Side-chain changes in a minibinder against DNA polymerase III subunit delta

A tryptophan on the last helix of the target, DNA polymerase III subunit delta from Evtepia, lay between the two helices of a 65-residue minibinder. All structures and binding outcomes described here were computed, not measured.

Target: MEVPAHLRIRMAKRNLSHAYLVVGENRRPLAEALAAAWVCTGETPPCGHCPGCRKAGLGIHPDIIRADPEGEGLKAEEVRALRSDAYIRPNEAPKKVYLLEHSELLNPTGQNILLKLIEEGPAYACFLFLSPQPGLLLPTIRSRCETLRAPGEETRQADQAGETLADLILTGASPRDRLPFLLSLEKKDREEFPLLLEAALSRLAAELPRRPDLLPVLDRLVPIRAACEFPVSPGHLSGWIAAAL

Starting binder: MSEKEMIREVYRRLEEFVASFEPYEEELKKKTGRGNKEKRERFEEVFRALKKQKAEFAEKYKDVL

In silico complex, binder last:
């Protein structure tokens, strides 16, 4: 599973949120990468070779708790048991991960129990709510989780703008040559910005070993990608991208 | 548009962006709980970067702005 560049950076800094709502067709592979990152004891989580990563990959890590894998829907009693289990410290990992594989099947009672756990639970407890769609959960749970989209293998279209952005950076285009394109990005739909920024970040990260001079512009772009989580307009984002180059 | 006009347009967008985030920051401060605290911290990091990069842009192009 290829993890988005912005998320790989947060994994490396061990700066993940404690609760994610992971949606879309590829939600399971993305959630498993997050779980592995949380239980990893290596330098660059998930490192893929520590005992935590190996156990996570085999589906046998004692600190990754898989709830409702068959999709039967958790009863309130089972959710209360999860809450009680959360107050038992991790067996061996720095974090204890609750992977709710069919969170859309939780009734409002179960969601409210988990809401209290998300808000007030132990610092080591981390939660992955997997759902086909974000609207299948109550707004109260959604507001406490960071939402991650993991769409299927369908080809995305915004890559052309992201490729152009990367090319302008890699070639060191002058302001006269780059600014008309960069300012025109305001015409894009807001939903296109995470994709074009991710494409550019991925290219820069791949080039970084050969081109360490790219690090400053990569560092300037990362917060722009992060800004997409908040109320922002294409005009705002395009202006900041133009300033960052 | 001339290069100078484009640089001024970038700065105008940065000014509007900072202004739009100020009331949103106040709304986030009112919210409680661990998830809202983490979201506020992510927002503060982003807003700090925006203001820093706006200031750097203004210094770089001070003869234009």
């Amino acid at each position: 599973m290829e993890v988005p560049a912005h998320l790989r950076i947060r994994m490396a800094k061990r700066n993940l949120s404690h609760a994610y709502l992971v949606v879309g067709e590829n939600r399971r592979p993305l959630a498993e990468a997050l779980a592995a990152a949380w239980v990893c004891t290596g330098e660059t989580p998930p490192c893929g070779h520590c005992p935590g990563c190996r156990k996570a990959g085999l589906g046998i890590h004692p600190d990754i708790i898989r709830a409702d894998p068959e999709g039967e829907g958790l009863k309130a009693e089972e959710v209360r048991a999860l809450r009680s289990d959360a107050y038992i410290r991790p067996n061996e990992a720095p974090k204890k991960v609750y992977l709710l594989e069919h969170s859309e099947l939780l009734n409002p009672t179960g969601q409210n129990i988990l809401l209290k756990l998300i808000e007030e639970g132990p610092a080591y407890a981390c939660f992955l709510f997997l759902s086909p769609q974000p609207g299948l959960l109550l707004p109260t749970i959604r507001s406490r989780c960071e939402t991650l989209r993991a769409p299927g293998e369908e080809t995305r279209q915004a890559d052309q703008a992201g490729e152009t952005l990367a090319d302008l950076i890699l070639t060191g285009a002058s302001p006269r040559d780059r600014l008309p394109f960069l300012l025109s990005l305001e015409k894009k739909d807001r939903e296109e910005f995470p994709l074009l920024l991710e494409a550019a970040l991925s290219r820069l990260a791949a080039e970084l070993p050969r081109r360490p001079d790219l690090l400053p512009v990569l560092d300037r772009l990362v917060p722009i990608r992060a800004a997409c989580e908040f109320p922002v307009s294409p005009g705002h984002l395009s202006g900041w991208i133009a300033a960052a180059l | 548009m001339s290069e100078k006009e484009m640089i001024r347009e970038v700065y105008r967008r940065l000014e509007e962006f900072v202004a739009s985030f100020e009331p949103y920051e106040e709304e986030l401060k009112k919210k409680t709980g661990r998830g809202n605290k983490e979201k506020r911290e992510r927002f503060e990091e982003v807003f700090r970067a925006l203001k820093k990069q706006k200031a750097e842009f203004a210094e770089k192009y001070k003869d234009v702005l």

That tryptophan was W240. Residues numbered above 65 belong to the target, and the rest to the binder unless marked otherwise. Each candidate was made from, and compared with, the incumbent, the best design so far.

(1) R13L/E16T/F43R replaced an arginine that paired with target E186 and hydrogen-bonded to S238 and the L183 backbone, a glutamate grazing H236, and a ring against F230. Predicted binding was about the same. L13 lay against G235 and G239, R43 stayed on F230, and T16 hydrogen-bonded to H236, perhaps offsetting the lost bonds.

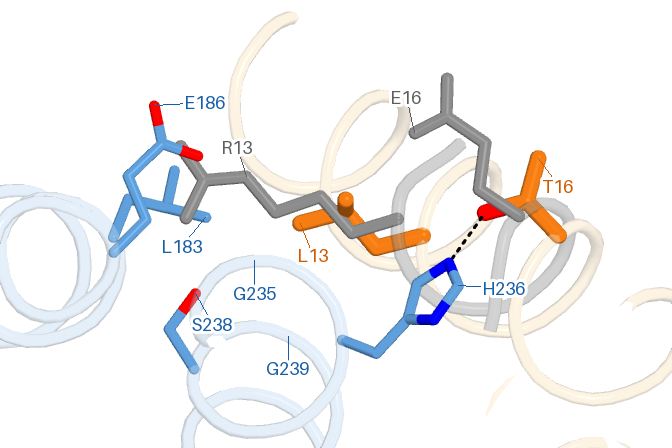
R13L and E16T near target L183, E186 and H236, with old side chains gray, new ones orange and target residues blue. Each close-up shows one of several predicted models, with close polar atoms joined by dashes; some don't hold up in repeat predictions, and the text doesn't count them.

(2) In helix 2, N36M/A49T/Q53G changed an asparagine without a steady partner, an alanine on P223 and W240, and a glutamine hydrogen-bonded to W240 and the R220 backbone. The candidate was predicted to bind about as tightly. T49 kept its neighbours, G53 lost contact, and M36 reached S143 and R144. The glutamine's bonds seemed dispensable or replaceable.

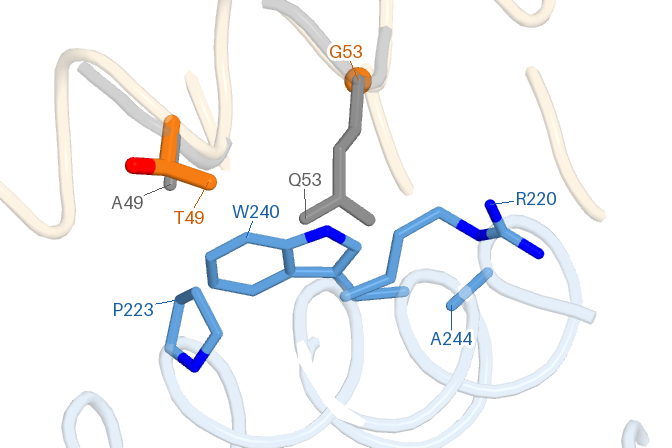
A49T and Q53G beside target R220, P223 and W240.

(3) F17N/T32G/Q53T removed a helix 1 ring from V232, H236 and W240, a loop threonine that grazed E119, and the same glutamine. Modelled affinity held level. N17 touched only H236, and T53 met W240 and A243. Binder F21 moved from F230 to W240, possibly covering for the missing ring.

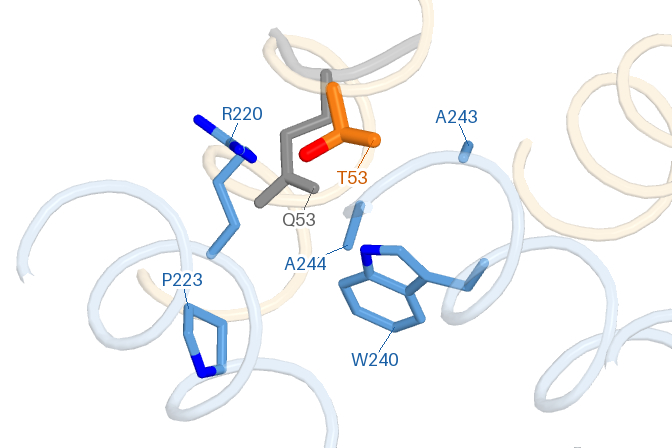
Q53T among target R220, W240 and A243.

(4) F17N/S20D/Q53E again altered both of those W240 neighbours, along with a serine at the edge of H236. No real difference in binding was predicted. N17, D20 and the unchanged E16 gathered around H236, while E53 lay on W240, A243 and A244. The histidine appeared to accept polar company.

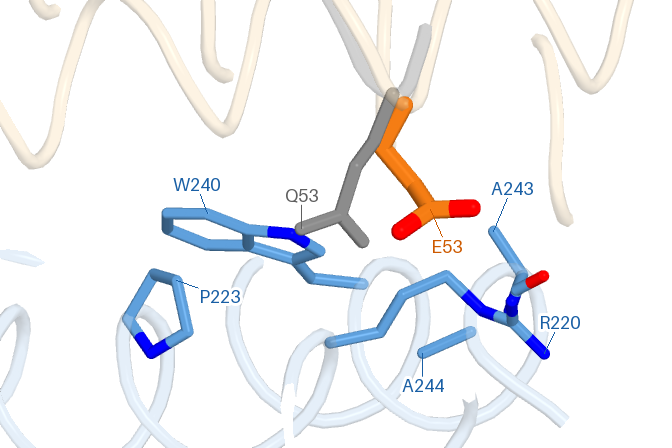
Q53E with target W240, A243 and A244.

(5) Y24W/N36Q/K60R changed a tyrosine on F230 and P231, the unengaged N36, and a lysine near R178. Predicted binding stayed similar. W24 retained only P231, Q36 brushed S143, and R60 still set one positive charge beside another, so the extra bulk apparently added little.

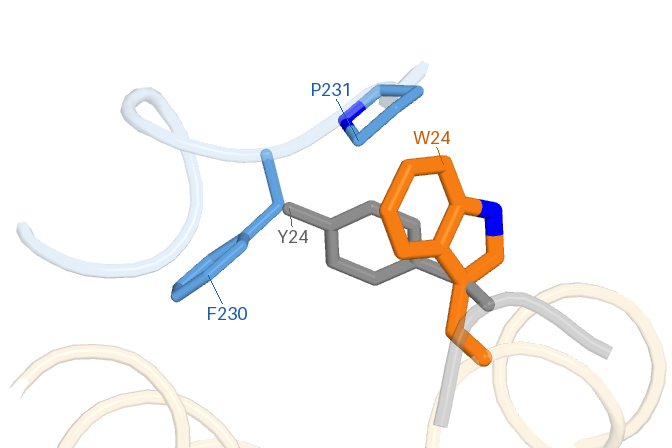
Y24W next to target F230 and P231.

(6) R34I/A49E/F57Y replaced a loop arginine touching target H18, E119 and A123, the alanine on P223 and W240, and a ring on A243. This candidate was expected to bind much like the incumbent. E49 and Y57 kept their partners, and I34 bonded to E119 backbone to backbone, an interaction that probably needed no particular side chain.

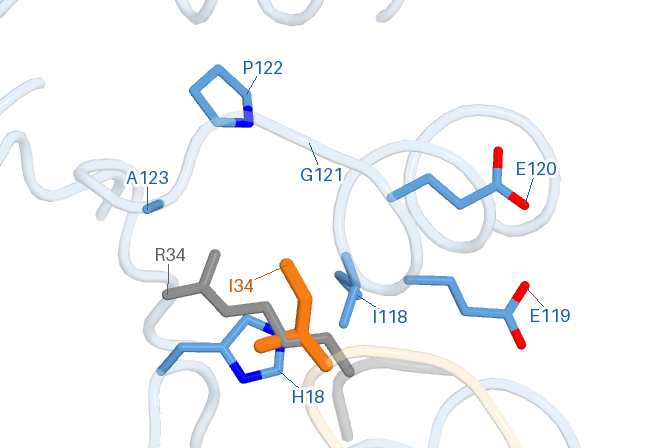
R34I near target H18, E119 and A123.

(7) In helix 1, I7Y/E16W/F17H enlarged two residues that skimmed L179 and H236, respectively, and exchanged the ring on V232, H236 and W240. Computed affinity was essentially unchanged. Y7 rested on L179, W16 remained peripheral, and H17 touched W240 and bonded to the H236 backbone, plausibly standing in for phenylalanine.

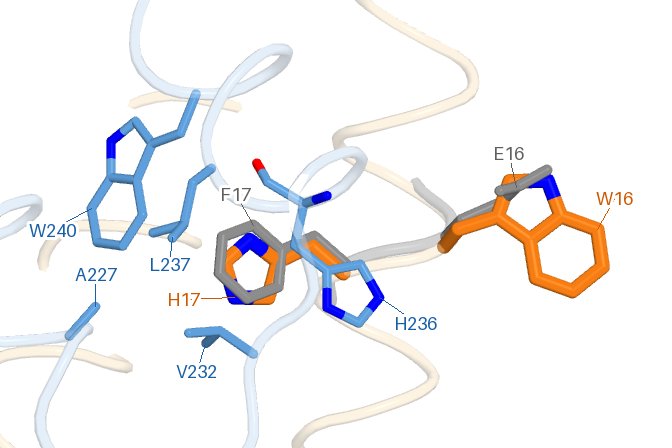
F17H and E16W beside target V232, H236 and W240.

(8) The starting design was still the incumbent when S20D/N36D/F43H changed the serine by H236, the free asparagine and the ring on F230. The candidate was predicted to bind more tightly, and all three changes were carried forward. D20 hydrogen-bonded to H236, H43 stayed on F230, and D36 found no steady partner. Binder Q53 turned from R220 to A243 and A244. The aspartate's bond may have helped, but D20 had brought no gain in candidate 4, and no change was tested alone.

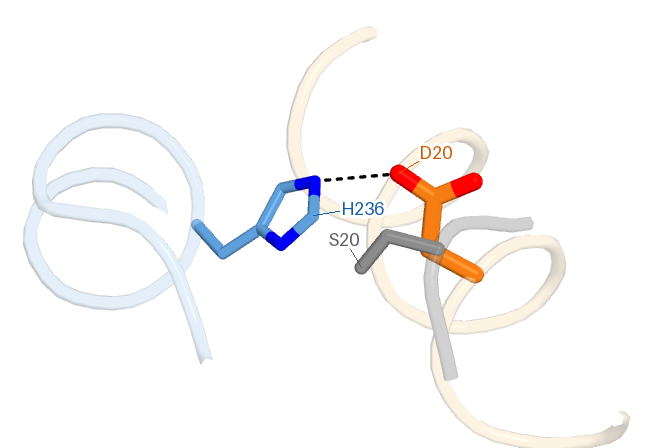
S20D with target H236.

(9) P23A/K39T/F57Y replaced a helix 1 proline without target contact, a lysine on F230 and the ring on A243. Tighter binding was predicted, making this the new incumbent. T39 only grazed F230, Y57 stayed on A243, and the unchanged Y61 gained a hydrogen bond to R178, while D20 lost its bond to H236. Alanine suits a helix better than proline and may have let the binder settle differently, although the three effects could not be separated.

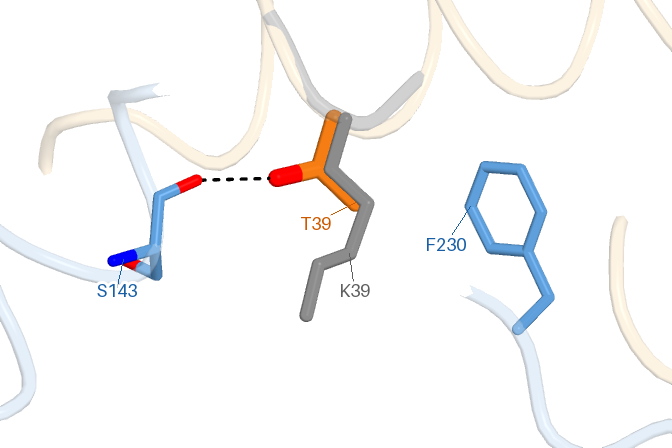
K39T near target S143 and F230, with the old binder laid onto the new pose.

(10) L14Y/E38D/R42Q altered a leucine on W240 and A243, a glutamate skimming R144, and an arginine salt-bridged to E229. The result was predicted to bind more weakly. Y14 kept the leucine's partners, D38 made no steady contact, and Q42 lost the bridge. Binder V10 also left L183 and A242. The missing charge pair or crowding at position 14 could have been responsible.

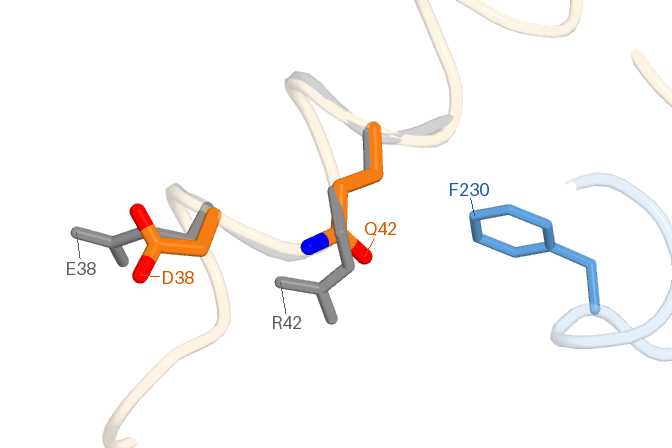
R42Q and E38D with target F230, the old binder overlaid on the new pose.

(11) F17N/F21S/Q53E removed the rings covering F230, V232, H236 and W240, and the glutamine now bonded to the A243 backbone. Predicted affinity scarcely moved. N17 touched only H236 and S21 disengaged, but E53 and the unchanged E56 formed salt bridges with R220, which may have repaid the lost nonpolar contact.

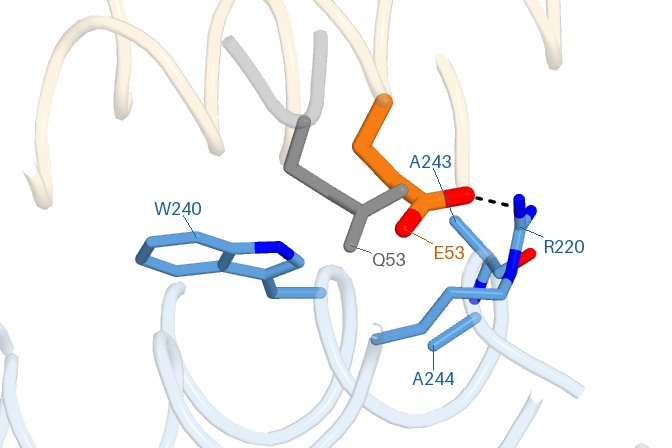
Q53E beside target R220, W240 and A244.

(12) E3Q/F17L/R34Y changed a glutamate on P175, the ring at position 17, and the loop arginine, by now only brushing T140. Binding was modelled as comparable to the incumbent's. Q3 bonded to the R176 backbone, and Y34 had no steady partner. L17 preserved the ring's contacts with V232, H236 and W240, suggesting that aromaticity was unnecessary there.

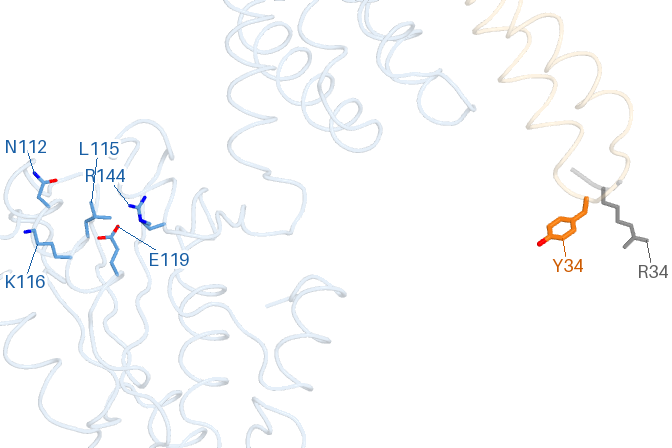
R34Y near target K116, E119 and R144.

(13) E3R/E9R/L50A reversed the charges of glutamates on P175 and L183 and shortened a leucine on W240. Weaker binding was predicted. R3 barely reached P175. R9 paired with E186, but binder R13 lost its packing there and its hold on L183. A50 still touched W240, presumably covering less of it. Either that or competition between R9 and R13 might explain the decline.

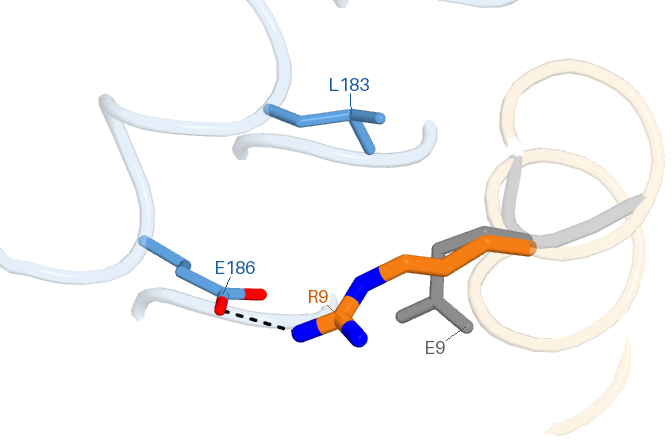
E9R with target L183 and E186, the old binder superposed on the new pose.

(14) L14W/D20T/V46Q replaced the leucine on W240 and A243, the aspartate on H236, and a valine nestled among A226, A227, F230 and W240. This combination was predicted to bind more weakly. W14 and T20 kept their neighbours, whereas Q46 retained only A226. A longer, polar side chain probably fitted that nonpolar hollow poorly, though bulk at position 14 was again a possible cause.

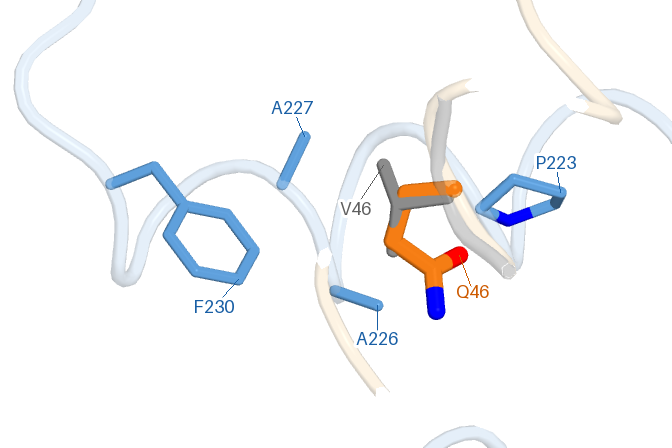
V46Q among target A226, A227 and F230, with the old binder laid onto the new pose.

(15) M6V/R34T/D36Y changed a methionine spanning L179, P180 and L183, the arginine near T140, and the unengaged aspartate. The models predicted weaker binding. V6 reached only L179, and binder E9 and V10 came away from L183. Neither T34 nor Y36 held the target, so losing methionine's reach seemed the likeliest cause.

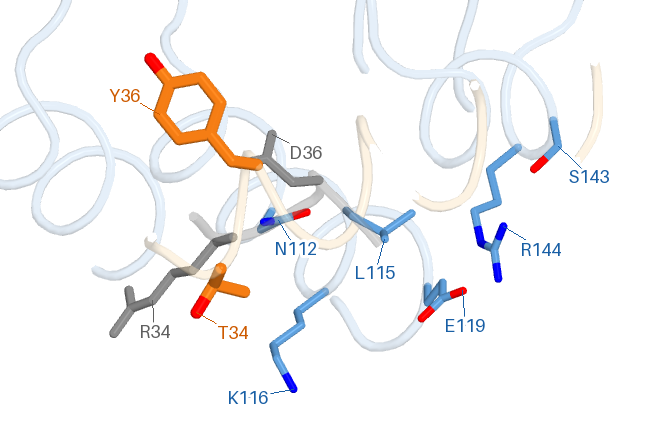
R34T and D36Y near target E119, S143 and R144.

The best design was candidate 9, carrying S20D/P23A/N36D/K39T/F43H/F57Y. It was predicted to bind far more tightly than the start, with a confidently modelled interface.

Final binder: MSEKEMIREVYRRLEEFVADFEAYEEELKKKTGRGDKETRERHEEVFRALKKQKAEYAEKYKDVL

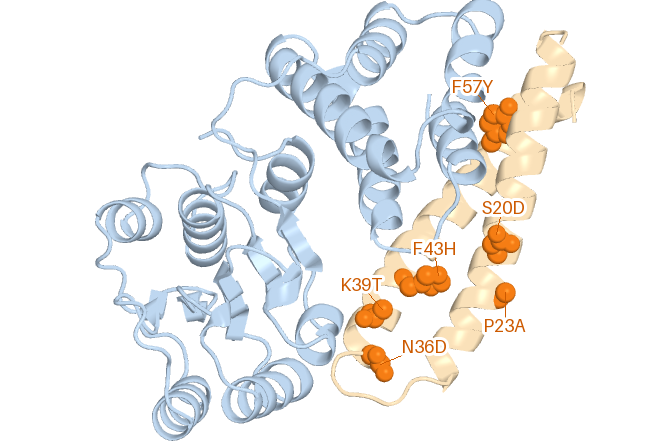
The final complex, with the target pale blue, the binder pale orange and side chains that differ from the start as orange spheres.

Overall, the predictions favored an aliphatic core on the binder: a long M6 across target L179, P180 and L183, V10 against L183, A242 and A243, and L14, V46 and L50 around W240. At the rim, the best design paired R13 and R42 with target E186 and E229, set D20 beside H236 and H43 on F230, bonded Y61 to R178, and had no proline in helix 1. Positions 17, 34 and 53 tolerated varied side chains. Judging from combined changes only, the predictions disfavored large rings at 14, shorter side chains at 6 or 50, a polar residue at 46, loss of the positive charge at 42, and a second arginine beside R13.